Student: The target is a CUB domain of rat cubilin: CGGTVYIHDADSDGYLTSPNYPANYPQHAECIWILEAPPGRSIQLQFEDQFNIEDTPNCSVSYLELRDGANSNARLVSKLCGHTLPHSWVSSRERIYLKFHTDGGSSYMGFKAKYSIA
The starting nanobody, numbered sequentially along its chain, is: QLQLVESGGGLVQAGGSMRLSCAASGTISDNYVGWHRQAPGKQRELVAKIVYDGTYYDDSVKGRFTISRDNTKNTVYLQMNSLKVEDTAVYYCAAIDLDHRGKTYWGQGTQVTVSS

Computed backbone of the complex, before any changes:
Amino acid sequence: CGGTVYIHDADSDGYLTSPNYPANYPQHAECIWILEAPPGRSIQLQFEDQFNIEDTPNCSVSYLELRDGANSNARLVSKLCGHTLPHSWVSSRERIYLKFHTDGGSSYMGFKAKYSIA
Amino acid sequence: QLQLVESGGGLVQAGGSMRLSCAASGTISDNYVGWHRQAPGKQRELVAKIVYDGTYYDDSVKGRFTISRDNTKNTVYLQMNSLKVEDTAVYYCAAIDLDHRGKTYWGQGTQVTVSS
């Protein structure tokens, strides 16, 4: 899981999911995606269907981490867990960083996110 | 439903200036707002945008065009200076409503024609 996803202008829609989606995600996953749009474009993320990552205080066990930039030092936008479908988000520039991390807790369905150029 | 209405287009001579306005029917704070243009036979391209508190300009218009927003009027502007014939296009205002699952709203467009 993970890798760099290049988003082309004309056919801009695609999906990222937790491993095994719609089945439950595995324990001890670490998936890192970098999404890259053409220079100067923004990337929109829209979460679909169900979102369910183990709900713990401060999402300390399992989470989807979203950053506005190309690496783990970029500005943190959100760290997501629980069972509420997250709001859509738009990046300020052409790259976003996504990290899906799971620990030894309970597993759930995870997430499905549509990406597109804005 | 958010509605966007562009105005201010028309005919202008090369080297001239023009200001486009995009009036929104509702609040557009914290949304993506932008101006796109489509020349005949070409794909629609982004010209300028405001995303949160940042701005972006396509290289072809950088230094000549300025995007701005009036928060009290729910209006977005595009100031176009030093216009060139290649700026001739239909200009579209766009906004993304993040609270409505990221739906993109487009205006109907306003024609800008730059003559030499």
């Amino acid at each position: 899981c993970g890798g760099t996803v290049y988003i082309h202008d004309a056919d801009s829609d695609g999906y990222l999911t937790s491993p095994n989606y719609p089945a439950n995600y595995p324990q001890h996953a670490e998936c890192i995606w970098i999404l890259e749009a053409p220079p100067g474009r923004s990337i929109q993320l829209q979460f679909e269907d169900q979102f369910n990552i183990e709900d713990t205080p401060n999402c300390s066990v399992s989470y989807l981490e979203l950053r506005d930039g190309a690496n783990s030092n970029a500005r943190l936008v959100s760290k997501l867990c629980g069972h509420t479908l997250p709001h859509s988000w738009v990046s300020s520039r052409e790259r976003i960083y996504l990290k899906f991390h799971t620990d030894g807790g309970s597993s759930y369905m995870g997430f499905k996110a549509k990406y597109s150029i804005a | 439903q958010l509605q966007l209405v562009e105005s201010g287009g028309g005919l202008v001579q090369a080297g001239g200036s023009m200001r486009l306005s995009c009036a929104a029917s509702g609040t557009i704070s914290d949304n993506y707002v932008g101006w796109h243009r489509q020349a005949p036979g070409k794909q629609r391209e982004l010209v300028a945008k405001i995303v949160y508190d940042g701005t972006y300009y396509d290289d072809s218009v950088k230094g000549r065009f300025t995007i701005s927003r009036d928060n009290t009027k729910n209006t977005v502007y595009l100031q176009m200076n030093s216009l060139k014939v290649e700026d001739t296009a239909v200009y579209y205002c766009a906004a993304i409503d993040l609270d409505h699952r990221g739906k993109t709203y487009w205006g109907q467009g306003t024609q800008v024609t730059v003559s030499s």

Tutor: All structures and outcomes here come from computation, not from experiment.

Student: Is Y52E/Y56T/R101G in the nanobody favourable for binding?

Tutor: It is predicted to be unfavourable. It removes aromatic rings from CDR2 and a positive charge from CDR3, but neither design docks convincingly, so contacts cannot explain why.

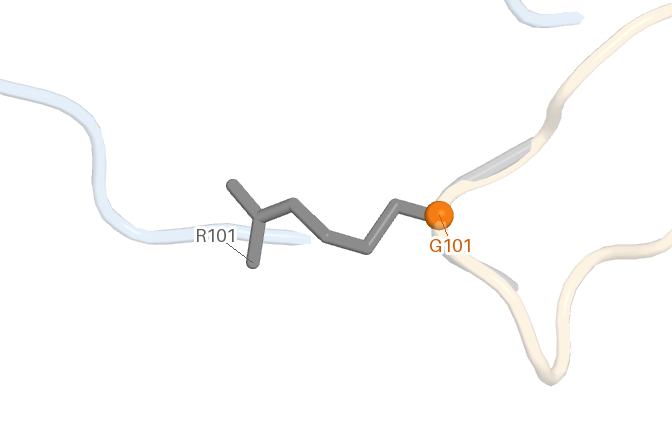
R101G, with the old binder overlaid on the new pose and no target residue near enough to draw; close-ups show old side chains gray, new ones orange and target residues blue. Here and below, any dashes link polar atoms that lie close in one sampled model; the text counts only contacts that most of the models share.

Student: Does L98V retain, exceed or fall short of the parent's binding?

Tutor: It falls short in the prediction. This CDR3 side chain gets shorter, and there is still no reliable pose to interpret.

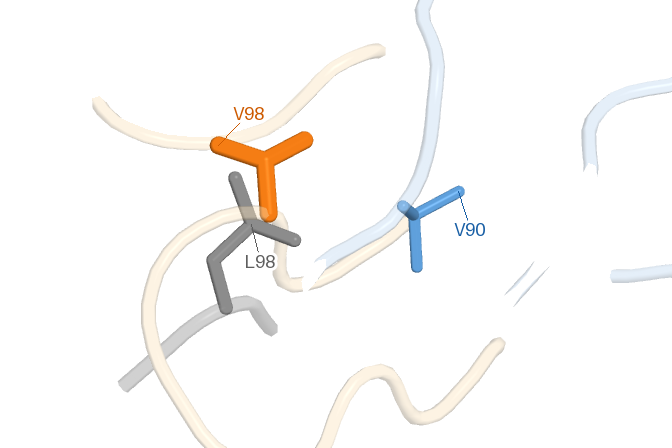
L98V near target V90, with the old binder overlaid on the new pose.

Student: Verdict on Y32R/V51A/Y52P/R101Y?

Tutor: Detrimental, as modelled. All three loops change, yet the nanobody's placement stays uncertain.

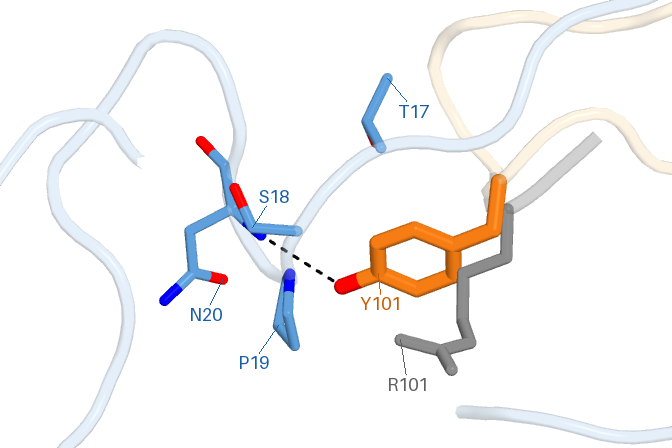
R101Y near target T17, S18, P19 and N20, with the old binder overlaid on the new pose.

Student: Is Y32W/R101L/G102Y favourable?

Tutor: Unfavourable, by prediction. Extra hydrophobic bulk in CDR1 and CDR3 yields no dependable interface.

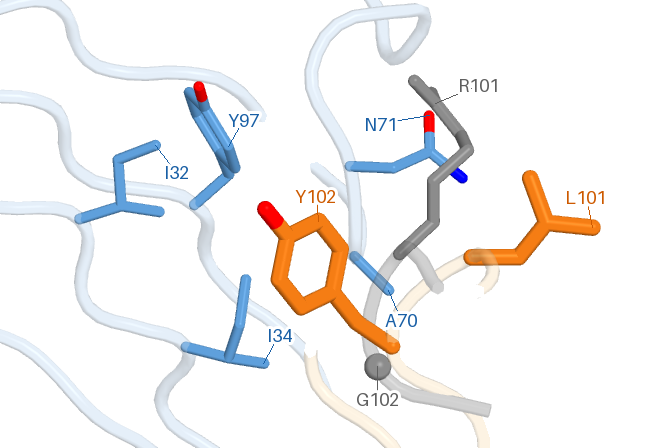
R101L/G102Y near target I32, I34 and Y97, with the old binder overlaid on the new pose.

Student: How does Y56Q compare with the parent?

Tutor: Its predicted binding falls short. An amide replaces a CDR2 ring without settling the pose, so the starting design remains the parent.

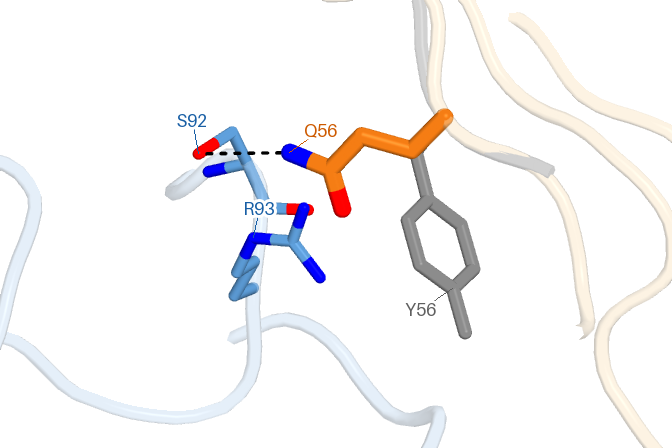
Y56Q near target S92 and R93, with the old binder overlaid on the new pose.

Student: Verdict on R101N?

Tutor: Beneficial in the prediction, and it becomes the parent. A credible pose appears, with a backbone hydrogen bond from N101 in CDR3 to target Q46. Since that bond uses the main chain, the gain may come from a compact, neutral residue letting the loop settle, rather than from any contact of its amide.

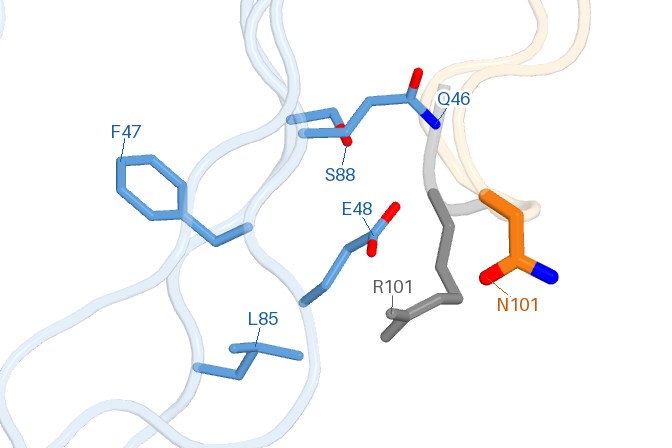
R101N beside target Q46, F47, E48 and S88.

Student: Is K49L/Y52I/Y56D favourable or unfavourable?

Tutor: Strongly unfavourable, as computed. In the parent's CDR2, K49 hydrogen-bonds to target S42 and the backbone of G40 and S92. Binder Y52 bonds to target D68 and rests against R75 and W89, while binder Y56 lies on target S92 and R93. The variant has no trustworthy pose. Leucine cannot make lysine's hydrogen bonds, but losing the rings could matter too.

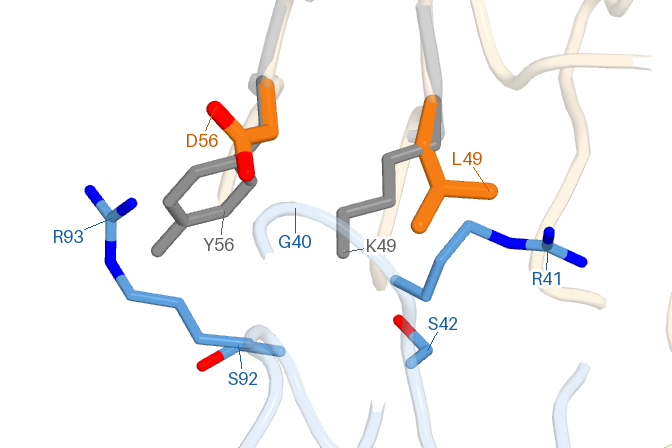
K49L/Y56D overlaid on the parent's pose, near target G40, S42, S92 and R93.

Student: Does Y56Q/L98V/D99Y/T104K match the parent's binding?

Tutor: It is predicted to far exceed it, and all four mutations carry forward. Binder Q56 stays against target R93 and adds a hydrogen bond to the S92 backbone. Where binder L98 leaned on target S88 and V90, V98 pairs backbone to backbone with S88, perhaps because valine favours an extended chain. Binder Y99 reaches target H87, whereas aspartate had no stable partner. Binder T104 only grazed target Q44; K104 bonds to the target's A118 backbone, though near its like-charged R41.

Elsewhere, binder D53 gains a salt bridge to target R93, binder I96 meets target V90, and binder Y52 leaves target W89. No single mutation can take the credit. Y56Q and L98V each hurt the starting design, so context seems to matter.

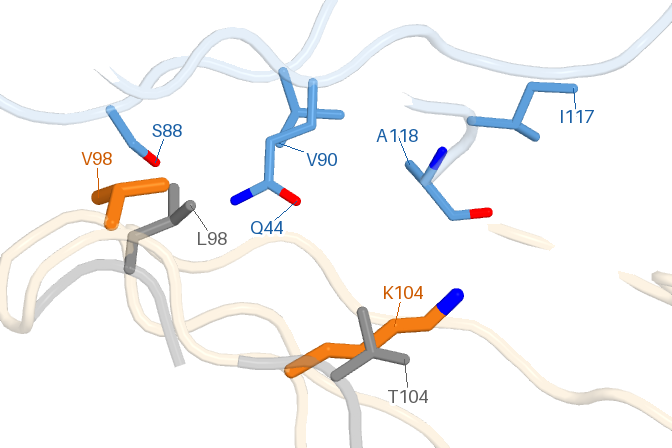
L98V/T104K with target Q44, S88, V90 and A118.

Student: Verdict on Y52G/V98F/Y99E/K103R?

Tutor: Strongly detrimental, as modelled. Binder G52 and E99 lose the tyrosines' contacts with target R75 and H87, and the D53 salt bridge goes. Binder F98 touches target V90 but gives up the backbone pairing with S88, possibly because its ring shifts the loop. Binder position 103 has no lasting contact either way.

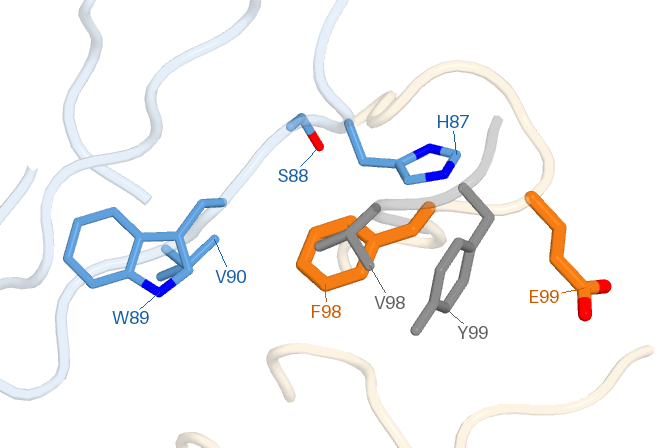
V98F/Y99E with target H87, S88, W89 and V90.

Student: Is Y52G/G54T/Y99E favourable?

Tutor: Favourable in the prediction, making it the new parent. Binder T54 sits against target S92 and R93, where glycine offered nothing steady. Binder Y32 gains target S42, binder Q56 gains target G40 but drops its S92 bond, and binder K49 switches from the target's G40 backbone to that of S92.

The contact with target R75 and the salt bridge disappear again, and binder E99 only brushes target H87. Those losses are evidently tolerable here, which casts suspicion on V98F in the previous variant, although T54 may simply compensate.

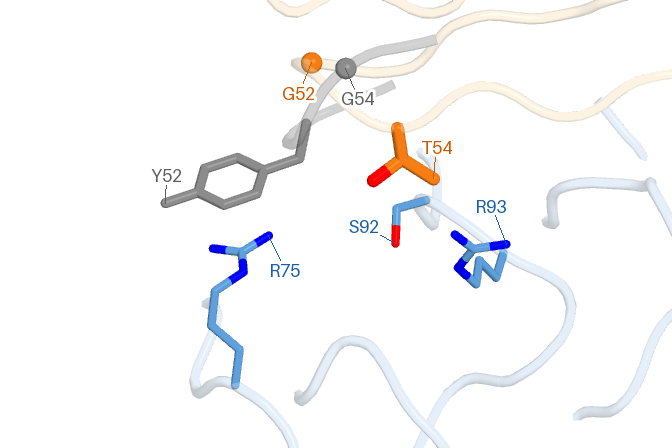
Y52G/G54T with target R75, S92 and R93.

Student: Does K104T retain the parent's binding?

Tutor: It is expected to fall short. In this parent the lysine only skims target A118, and threonine loses even that. Binder K49 and E99 actually gain contacts, so the interface does not readily explain the decline.

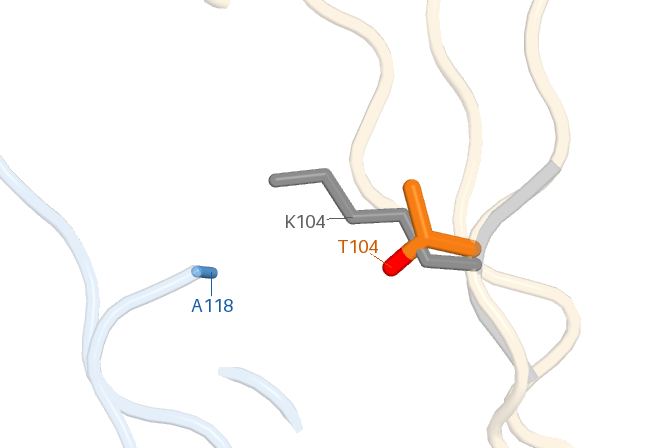
K104T beside target A118.

Student: Verdict on Y32A/Q56N/E99Q/G102F?

Tutor: Highly detrimental by prediction, with the docking now uncertain. In the parent, Y32 covers target S42, V90 and A118, binder Q56 hydrogen-bonds to target E94, and the binder's G102 backbone bonds to target Q44 and Q46. Removing the ring, shortening the amide's reach or crowding the glycine site could each contribute; binder E99 has little contact to lose.

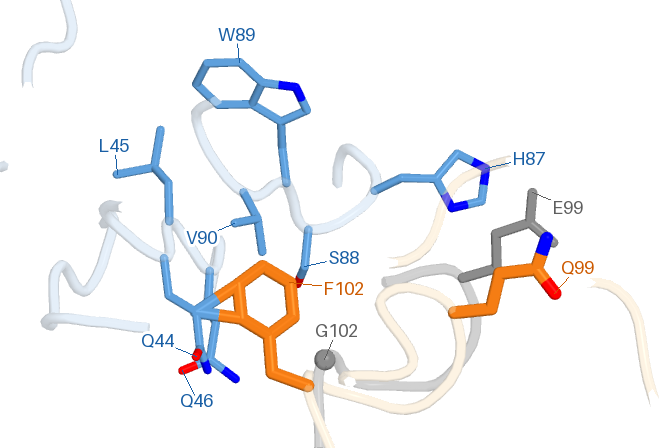
E99Q/G102F with target Q44, Q46, H87 and S88.

Student: Is G102P favourable or unfavourable?

Tutor: Unfavourable, as computed. Proline keeps the backbone bond to target Q44 and touches S88, but loses the bond to Q46. Its missing backbone NH and rigid ring are plausible causes. Binder K104 also regains its bond to target A118 while nearing the positive R41.

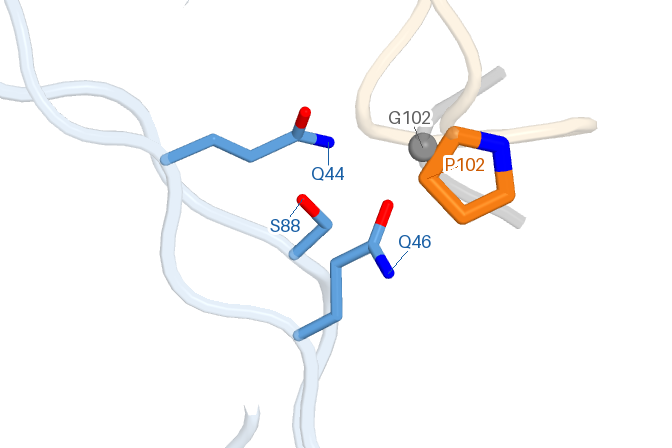
G102P with target Q44, Q46 and S88.

Student: How does T54G/Q56Y/V98L/E99D compare with the parent?

Tutor: Its predicted binding falls far short. Binder G54 loses target S92 and R93, while binder Y56 keeps target G40 but loses R93 and E94. Binder L98 still lies against target S88 and W89, without the backbone pairing, and binder D99 drifts from target H87. The damage may be shared between the two loops.

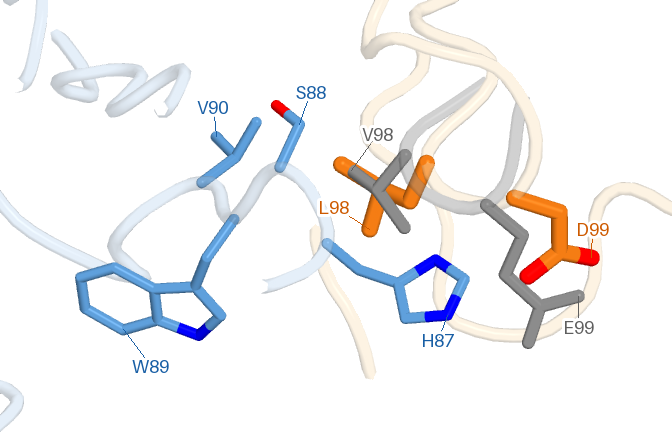
V98L/E99D with target H87, S88, W89 and V90.

Student: Verdict on I96D?

Tutor: Severely detrimental in the model. Binder I96, in CDR3, nestles against target Q44, V90 and A118, and with aspartate no convincing pose remains. The likely cost is putting a charge where a hydrophobic side chain covers a largely nonpolar patch.

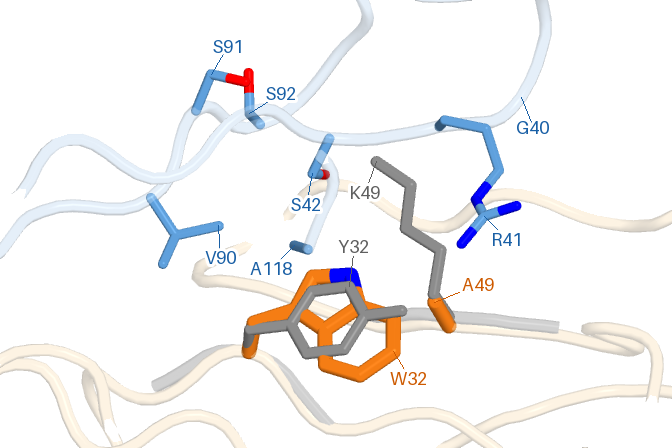
Y32W/K49A from a separate variant, overlaid on the parent's pose.

Student: What about Y32W/K49A/N101E/G102F?

Tutor: It is predicted to be strongly unfavourable, and cannot be placed reliably. Alanine cannot make binder K49's bonds to target S42 and S92, and tryptophan may not fit where binder Y32 lies. Adding charge and bulk at binder 101 and 102 may also disturb their backbone bonds to target Q44 and Q46. These effects cannot be separated, unlike that of the lone I96D mutation.

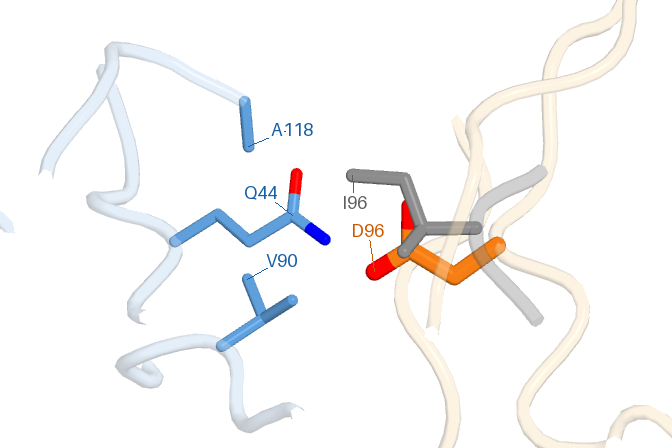
I96D overlaid on the parent's pose, near target Q44, V90 and A118.

Student: Does Q56Y/V98L/K104F retain the parent's binding?

Tutor: It falls far short in the prediction, and the pose becomes doubtful. The mutations put at risk binder Q56's bond to target E94, binder V98's pairing with target S88 and binder K104's light touch on target A118. Q56Y and V98L recur in large declines, but neither is isolated.

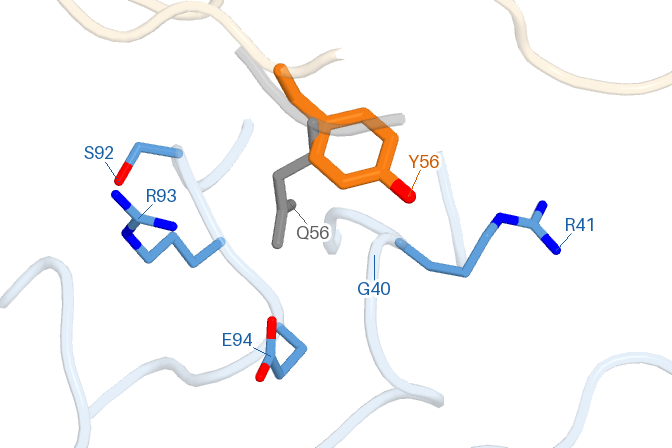
Q56Y with target G40, S92, R93 and E94.

Student: Which design comes out best overall?

Tutor: The one carrying Y52G/G54T/Y56Q/L98V/D99E/R101N/T104K, with a confidently modelled interface and far better predicted binding than the start: QLQLVESGGGLVQAGGSMRLSCAASGTISDNYVGWHRQAPGKQRELVAKIVGDTTQYDDSVKGRFTISRDNTKNTVYLQMNSLKVEDTAVYYCAAIDVEHNGKKYWGQGTQVTVSS

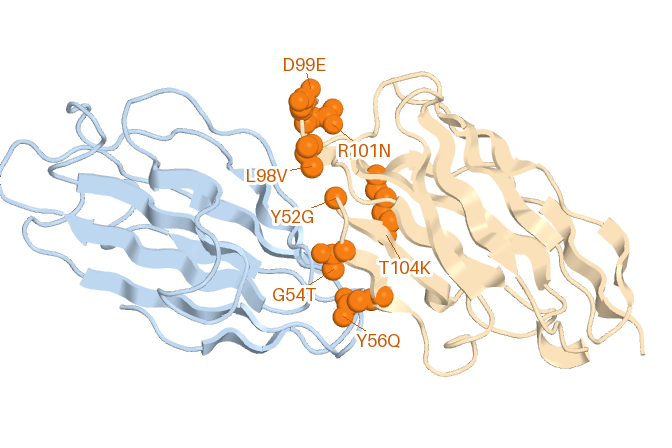
The final complex, with the target pale blue, the binder pale orange and side chains that differ from the start as orange spheres.

Student: What does this target want from a binder?

Tutor: The predictions favour nonpolar cover over target V90 and A118, supplied by binder I96 and Y32. In CDR3 they favour compact residues that allow backbone hydrogen bonds: V98 to target S88, N101 to target Q46, and G102 to target Q44 and Q46.

In CDR2 they favour long polar side chains, K49 for target S42 and S92 and Q56 for target E94, with the smaller V51 and T54 against target S92. Framework L46 rests on target R41, and lysine is preferred to threonine at binder 104.

Single mutations support the choices at binder 96, 101, 102 and 104; the rest are inferred from contacts and combined changes. The predictions argue against aspartate at 96, arginine at 101 and proline at 102 and, less certainly, against bulky rings at 98 or 102 and removing K49.